The target is Integrase from Pseudomonadota, possibly one domain of it: MPENLLTDPKVRSAKPTDRDWKLSDGGGLFLLVKHTGGKLWRWKYRLQGKENLFAIGGFPQVSLAEARAVREKARALVKQGIHPAHERQQVKQRNLEALKERKRARKARSPR
The starting binder, a 68-residue minibinder, is the first baseline: GESESESEDDEHTRLEFEFILEEYLNLIKAFLRSPSALSPEERERQARRIIRDAIEDAREYLRWVENQ

Predicted complex (target, then binder):
């Protein structure tokens, strides 16, 4: 199926209407243009026979190129049977634990 | 309640629901930080609109997952 159908000008120029609408990049990635004005990257995928949705983030903070990179990483996870939202949470938890360890190590080296 | 089964689908659905809400919060933060010609009342109304949209979008997501 074709992918990478969008361009930066198309994404930037997408305007809200009286209803939500979608602008597809292919490969399950689309920009949800909210009637309230937000532009949100979503990725539709299948895992174990069920359709699922993965929220990537909002444009312009997440660029088209970044949304595509997230799709590729998420696709690899889905091939392994892993939901992208679960992996994202695991990474977040590991980073938080690592930060707590650095804070403890810093306190032990510099007792105040 | 207690009869709810915990499954892989329930866990990732809850995490996705939470992320959707966080994205709308980021939209509200960006809106509030930007320069605006809107009156304070108009700004509050727009922020409330975004919040309502977030809640409805997240509820629709959960119903969509349930109807799979």
């Amino acid at each position: 199926m074709p992918e990478n159908l969008l361009t930066d000008p198309k994404v930037r120029s997408a305007k809200p209407t009286d209803r939500d609408w979608k602008l597809s990049d292919g490969g399950g990635l689309f920009l949800l243009v909210k009637h309230t004005g937000g532009k949100l990257w979503r990725w539709k995928y299948r895992l174990q026979g069920k359709e699922n949705l993965f929220a990537i983030g909002g444009f312009p903070q997440v660029s088209l190129a970044e949304a595509r990179a997230v799709r590729e990483k998420a696709r690899a996870l889905v091939k392994q049977g892993i939901h992208p939202a679960h992996e994202r949470q695991q990474v977040k938890q590991r980073n938080l634990e690592a930060l707590k360890e650095r804070k403890r190590a810093r306190k032990a080296r510099s007792p105040r | 309640g207690e009869s709810e089964s915990e499954s892989e689908d329930d866990e990732h659905t809850r995490l996705e629901f939470e992320f959707i809400l966080e994205e709308y919060l980021n939209l509200i933060k960006a809106f509030l930080r930007s320069p605006s010609a809107l009156s304070p009342e108009e700004r509050e109304r727009q922020a409330r609109r975004i919040i309502r949209d977030a809640i409805e979008d997240a509820r629709e997501y959960l119903r969509w997952v349930e109807n799979q």

Where does the binder sit? Two of its helices cover a target surface made of strands, loops and a helix. Binder helix 1 runs past the target's Leu53-Gly58 stretch and its helix residues Ala85, His86, Arg88, Gln89 and Lys92. Binder helix 2 lies near target Lys34, Thr36 and Glu51-Leu53. Much of this surface is basic, with greasy patches at Leu40 and Leu53-Ile56. Every structure and binding outcome here is computed, not measured, so treat them all as predictions rather than laboratory findings.

Q: Step 1 changes helix-1 Tyr24, which packs on target Leu40. Is the p.Tyr24Thr variant worth synthesizing if the goal is tighter binding?
A: No, it is predicted to bind worse, so the baseline stays. The model gives no reliable placement for Thr24. A likely reason is that threonine is too small to replace the aromatic ring against Leu40.

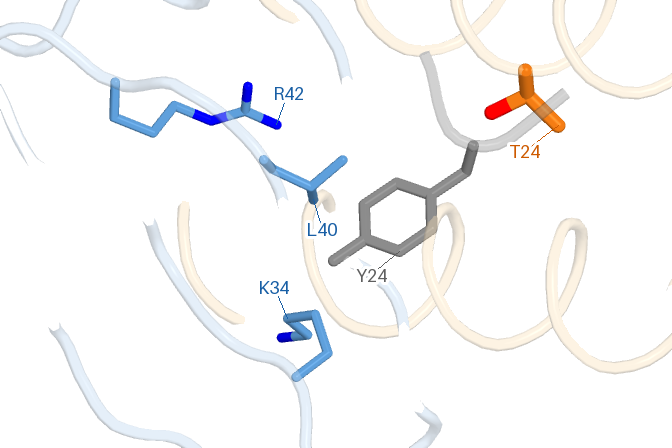
p.Tyr24Thr, with the old side chain in gray, the new one in orange and target Lys34, Leu40 and Arg42 in blue. These views use one predicted model apiece and draw its polar contacts as dashes; some don't hold up in repeat predictions, and the text doesn't count them.

Q: Step 2 takes two helix-1 residues: Phe19, packed on target Ala55, Ile56 and Arg88, and Leu27, packed on target Gly38 and Leu40. Which direction does predicted binding move with p.Phe19Ile + p.Leu27Phe?
A: Downward, and by a lot; the baseline stays. Neither new side chain is placed reliably. Perhaps the swapped shapes no longer fit their patches, but the pair cannot be separated.

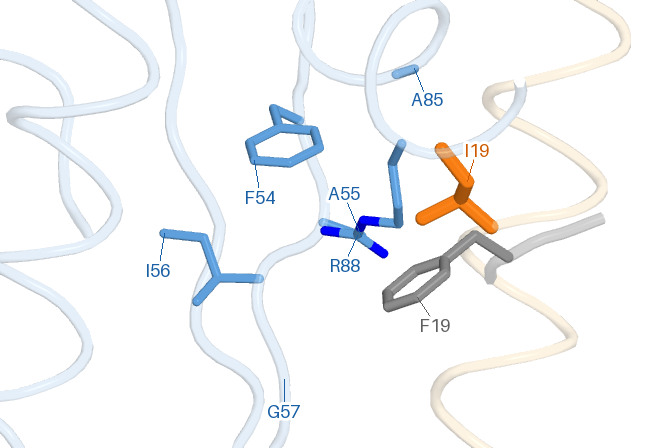
p.Phe19Ile beside target Phe54, Ala55, Ile56, Gly57, Ala85 and Arg88.

Q: Step 3 shortens helix-1 Glu23, which packs on target Gly57 and hydrogen-bonds to the backbone of target Gly58. Does p.Glu23Asp leave the binder binding the target better or worse than the baseline, by prediction?
A: Far better, and it becomes the new baseline. Asp23 still packs on Gly57, now hydrogen-bonds to that residue's backbone, and adds a salt bridge with target Arg88. The shorter acid probably suits this spot, keeping its charge beside a basic residue.

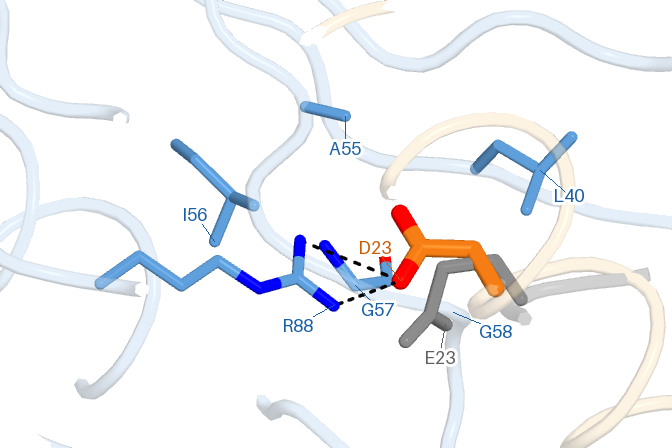
p.Glu23Asp beside target Leu40, Ala55, Ile56, Gly57, Gly58 and Arg88.

Q: Step 4 mutates helix-1 Glu16, which packs on target Leu53, Phe54 and Ala55 and hydrogen-bonds to Ala55's backbone, and Ile20, which only grazes target Arg42 and Ala55. Is p.Glu16Met + p.Ile20Val worth synthesizing for tighter binding?
A: No, it is expected to bind far worse; the baseline stays. Met16 keeps the packing but loses the hydrogen bond, which may matter because methionine's side chain cannot readily replace it. Val20 touches much what Ile20 did.

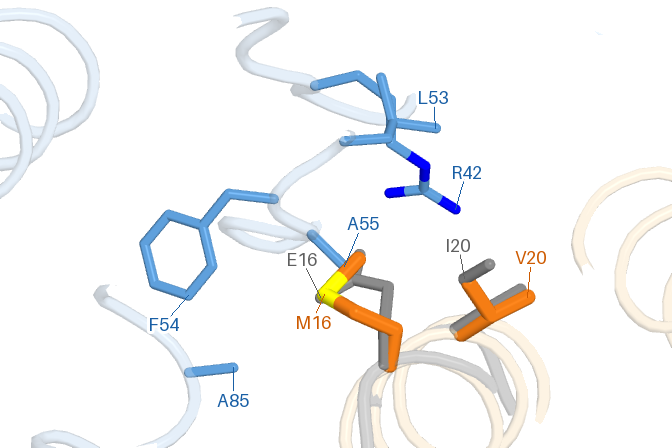
p.Glu16Met + p.Ile20Val beside target Arg42, Leu53, Phe54, Ala55 and Ala85.

Q: Step 5 returns to Asp23, with its Gly57 contacts and Arg88 salt bridge, and adds helix-2 Glu56, which has no steady target contact. Which direction does predicted binding move with p.Asp23Met + p.Glu56Gln?
A: Sharply downward; the baseline stays. The model places neither new residue with confidence. Losing the acid at 23 is a plausible cause, since methionine cannot form a salt bridge, though the two mutations come together.

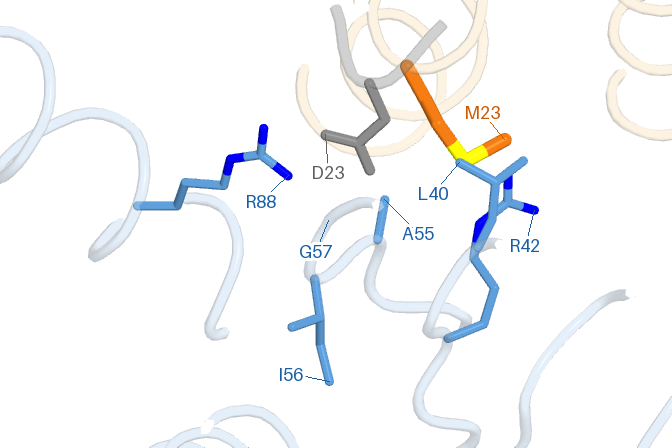
p.Asp23Met, laid onto the earlier design's pose, beside target Leu40, Arg42, Ala55, Ile56, Gly57 and Arg88.

Q: Step 6 mutates helix-1 Asp9, salt-bridged to target Lys50, and His12, which packs on target His83 and hydrogen-bonds to target Tyr45 and His83. Does p.Asp9Ser + p.His12Ala bind better or worse than the baseline, by prediction?
A: Better, and it is carried forward. Ser9 only grazes His83, while Ala12 still packs on it. Contacts appear elsewhere: Glu8's backbone hydrogen-bonds to target His86, Glu11 packs on that histidine, and Tyr61 hydrogen-bonds to target Asn52. These gains may outweigh the lost ones, but neither mutation can be credited alone.

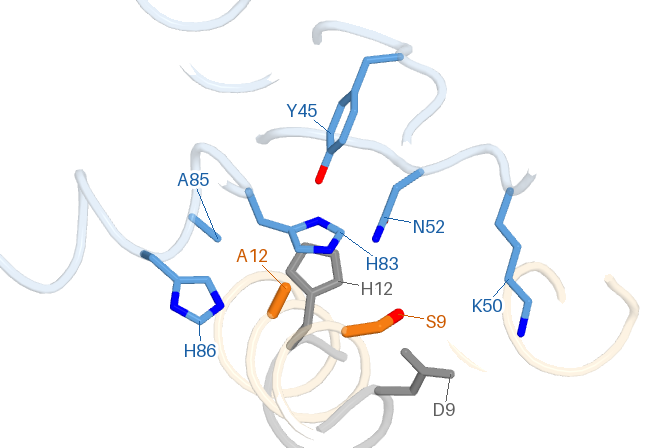
p.Asp9Ser + p.His12Ala beside target Tyr45, Lys50, Asn52, His83, Ala85 and His86.

Q: Step 7 mutates Glu8, whose backbone hydrogen-bonds to target His86. Is p.Glu8Leu worth synthesizing for tighter binding?
A: No, it is predicted to bind worse; the baseline stays. Leu8 merely grazes target His83 and His86, and the backbone bond is gone. Removing a negative charge from a binder facing a basic surface may also cost something.

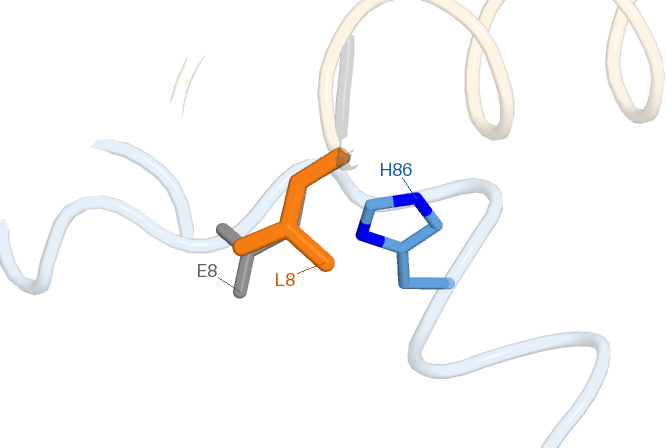
p.Glu8Leu beside target His86.

Q: Step 8 mutates helix-1 Thr13, which grazes target Asn52, and helix-2 Gln46, which hydrogen-bonds to the backbone of target Thr36. Which direction does predicted binding move with p.Thr13Tyr + p.Gln46Thr?
A: Far downward; the baseline stays. Tyr13 does gain packing on Asn52 and a hydrogen bond to target Glu51's backbone, but Thr46 holds nothing steadily and Asp23 loses its Gly57 contacts. Perhaps the bulky tyrosine gains locally at the expense of contacts elsewhere.

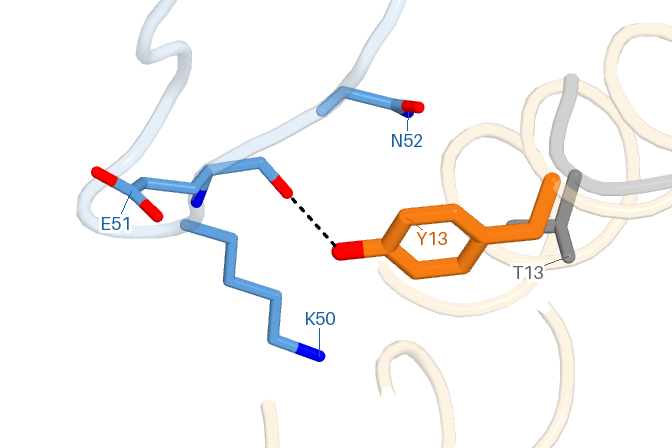
p.Thr13Tyr beside target Lys50, Glu51 and Asn52.

Q: Step 9 revisits Glu16, with its packing on target Leu53, Phe54 and Ala55 and its bond to Ala55's backbone. Does p.Glu16Asn bind better or worse than the baseline, by prediction?
A: Neither; binding looks about equal, and the baseline stays. Asn16 packs on Phe54 and hydrogen-bonds to the backbones of Leu53 and Ala55. Its polar amide probably makes up for the lost acid.

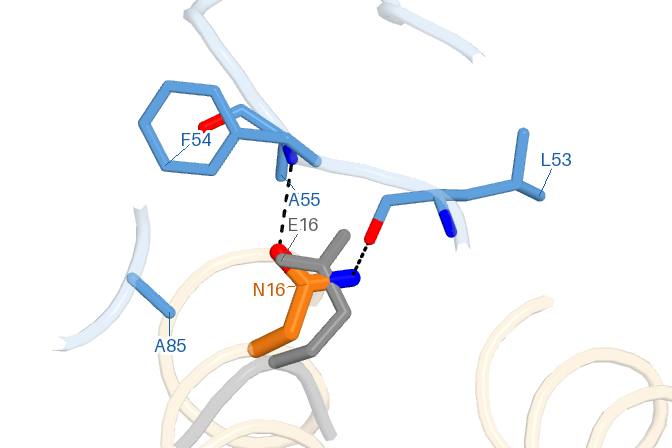
p.Glu16Asn beside target Leu53, Phe54, Ala55 and Ala85.

Q: Step 10 mutates Glu11, which packs on target His86. Is p.Glu11Leu worth synthesizing for tighter binding?
A: No, it is expected to bind far worse; the baseline stays. Leu11 packs on the same histidine, so its own contact does not explain the drop. The lost negative charge near a basic surface is one possible reason.

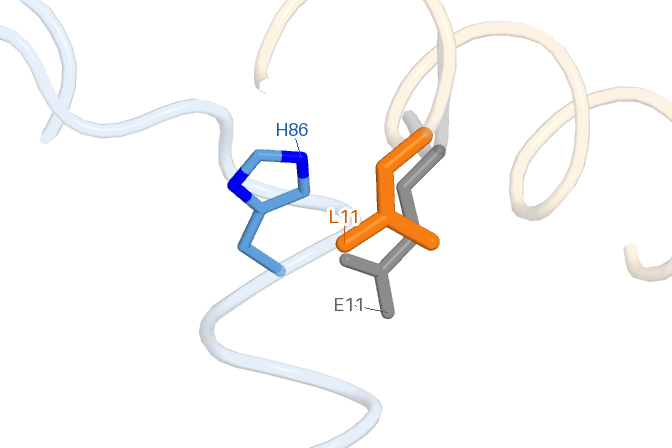
p.Glu11Leu beside target His86.

Q: Step 11 trims Phe19, now packed on target Ala85, Arg88 and Gln89, and Tyr24, which packs on target Lys34 and Leu40 and hydrogen-bonds to Lys34. Which direction does predicted binding move with p.Phe19Gly + p.Tyr24Ala?
A: Downward; the baseline stays. Gly19 only grazes target Ala55 and Arg88, and Ala24 touches nothing steadily. Losing two aromatic side chains at once likely strips away packing, though the shares are unknown.

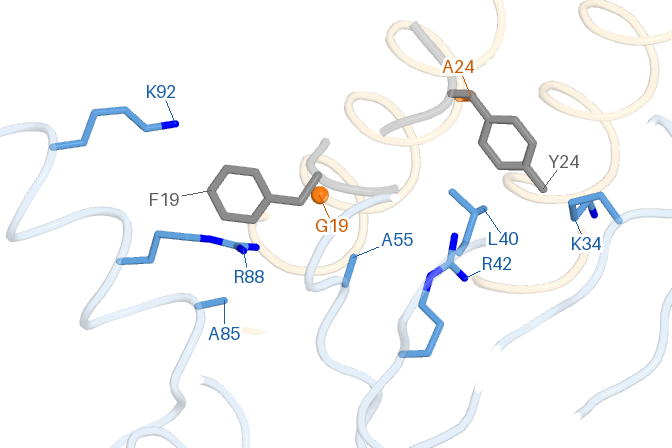
p.Phe19Gly + p.Tyr24Ala beside target Lys34, Leu40, Arg42, Ala55, Ala85, Arg88 and Lys92.

Q: Step 12 mutates Ser9, grazing target His83, and helix-2 Ile50, grazing target Thr36. Does p.Ser9Tyr + p.Ile50Ser bind better or worse than the baseline, by prediction?
A: Far worse; the baseline stays. Neither new residue makes a steady contact, and Gln46 loses its bond to Thr36's backbone. The original contacts were so slight that they do not explain the size of the drop.

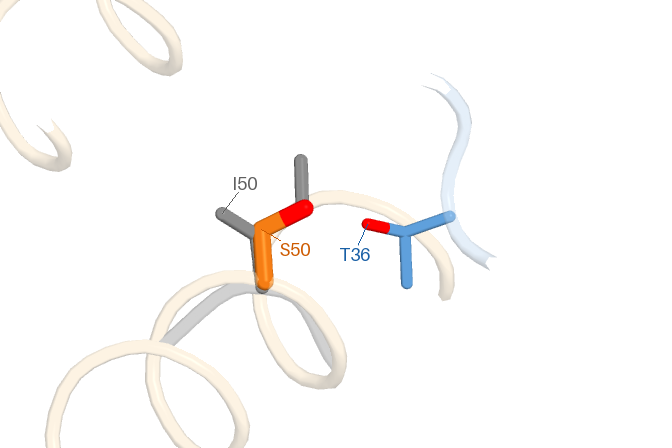
p.Ile50Ser beside target Thr36.

Q: Step 13 combines four mutations. Ser5 hydrogen-bonds to target Gln48, Tyr24 holds target Lys34 and Leu40, Arg49 packs on target Thr36, and Asp57 salt-bridges target Lys34 and Arg42. Is p.Ser5Thr + p.Tyr24Leu + p.Arg49His + p.Asp57Glu worth synthesizing for tighter binding?
A: No, it is predicted to bind far worse; the baseline stays. Thr5 and His49 keep their partners, but Leu24 has no steady contact and Glu57 keeps only Arg42. The whole pose shifts, so no single mutation can be blamed.

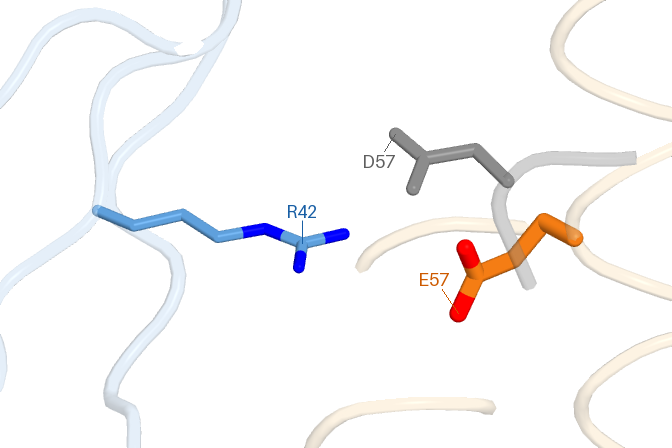
p.Asp57Glu beside target Arg42, with the old binder laid onto the new pose.

Q: Step 14 mutates Ser5 alone, bonded to target Gln48. Which direction does predicted binding move with p.Ser5Glu?
A: Nowhere; it stays about flat, and so does the baseline. Glu5 packs on Gln48 instead of hydrogen-bonding to it, a trade that probably comes out even.

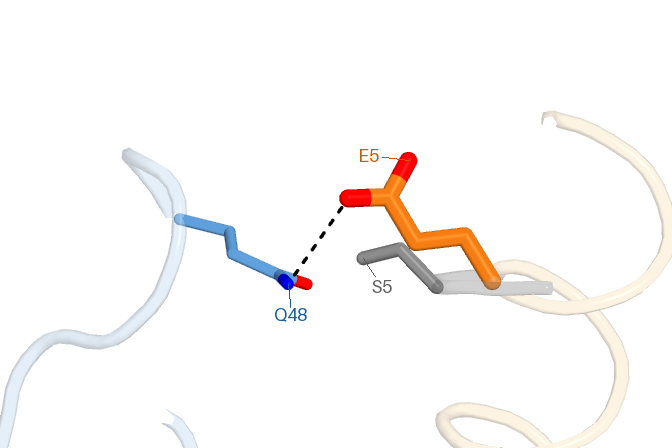
p.Ser5Glu beside target Gln48.

Q: Step 15 changes four helix-1 residues: Ser9, grazing target His83; Leu15, packed on target Ala85, His86 and Gln89; Glu16, on target Leu53-Ala55; and Ala30, without steady contact. Does p.Ser9Arg + p.Leu15Ile + p.Glu16Asn + p.Ala30Arg bind better or worse than the baseline, by prediction?
A: Better, and it becomes the new baseline. Arg9 packs on target Lys50 and His83 and hydrogen-bonds to Glu51's backbone, despite sitting near Lys50's like charge. Ile15 keeps Leu15's partners, Asn16 bonds to the backbones of Leu53 and Ala55, and Arg30 packs on target Pro60 and Gln61. The longer side chains at 9 and 30 may supply the gain, but the four are not separated.

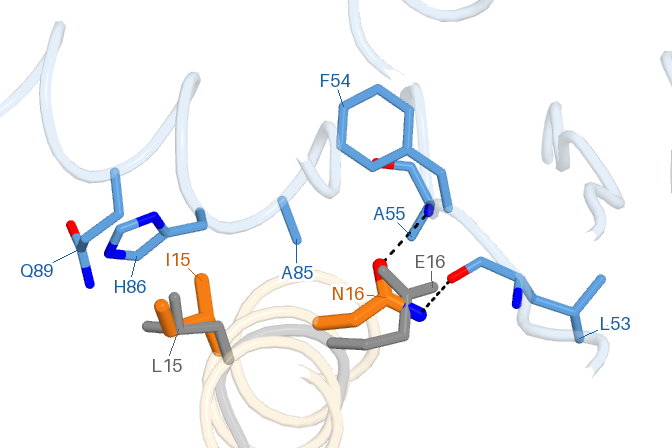
p.Leu15Ile + p.Glu16Asn beside target Leu53, Phe54, Ala55, Ala85, His86 and Gln89.

Q: Step 16 mutates Phe19, now packed on target Phe54, Ala85 and Arg88. Is p.Phe19Glu worth synthesizing for tighter binding?
A: Probably not; predicted binding looks unchanged, and the baseline stays. Glu19 packs on Arg88 and forms salt bridges with Arg88 and Lys92, while Glu22 loses its own with Lys92. Charge pairing probably stands in for the lost aromatic packing.

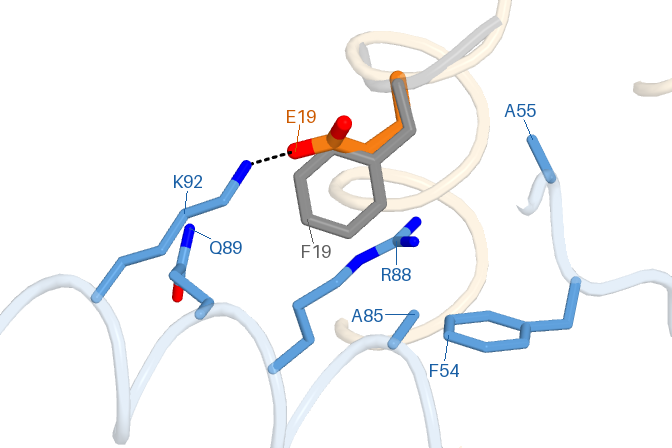
p.Phe19Glu beside target Phe54, Ala55, Ala85, Arg88, Gln89 and Lys92.

The best design overall is therefore the one from step 15, predicted to bind far better than the start: GESESESERDEATRINFEFILEDYLNLIKRFLRSPSALSPEERERQARRIIRDAIEDAREYLRWVENQ

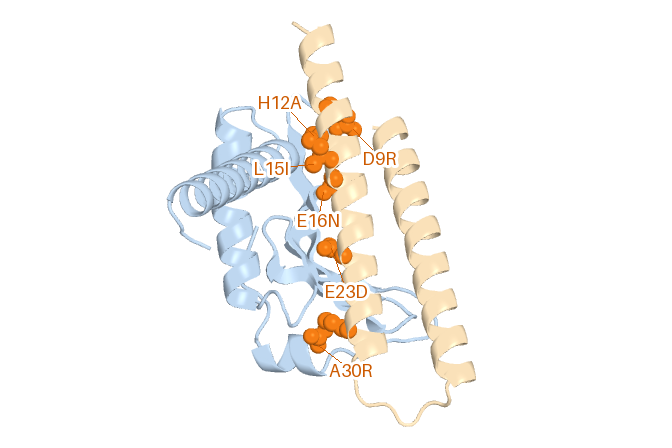
The whole final complex, target pale blue and binder pale orange, with side chains that differ from the start shown as orange spheres.

So what does this target want from a binder? The predictions favor a short acid at 23, beside Gly57 and Arg88: aspartate far outranks glutamate there, and methionine fares badly, though in a pair. They favor tyrosine at 24, against Lys34 and Leu40; threonine alone is worse, and alanine and leucine appear only in losing combinations. Position 16 wants a polar side chain that can bond to the backbone around Ala55: glutamate and asparagine rank alike, while methionine appears in a losing pair. Position 19 accepts phenylalanine or glutamate about equally, packing or pairing with Arg88; isoleucine and glycine appear only in losing pairs. Keep the acids at 8 and 11, where leucine is worse. Position 5 is tolerant, with serine and glutamate level. Arginine at 9 and 30 and alanine at 12 belong to winning combinations, so favor them with some doubt. Above all, avoid replacing acids that face this basic surface with greasy side chains, and avoid trimming the aromatic at 24.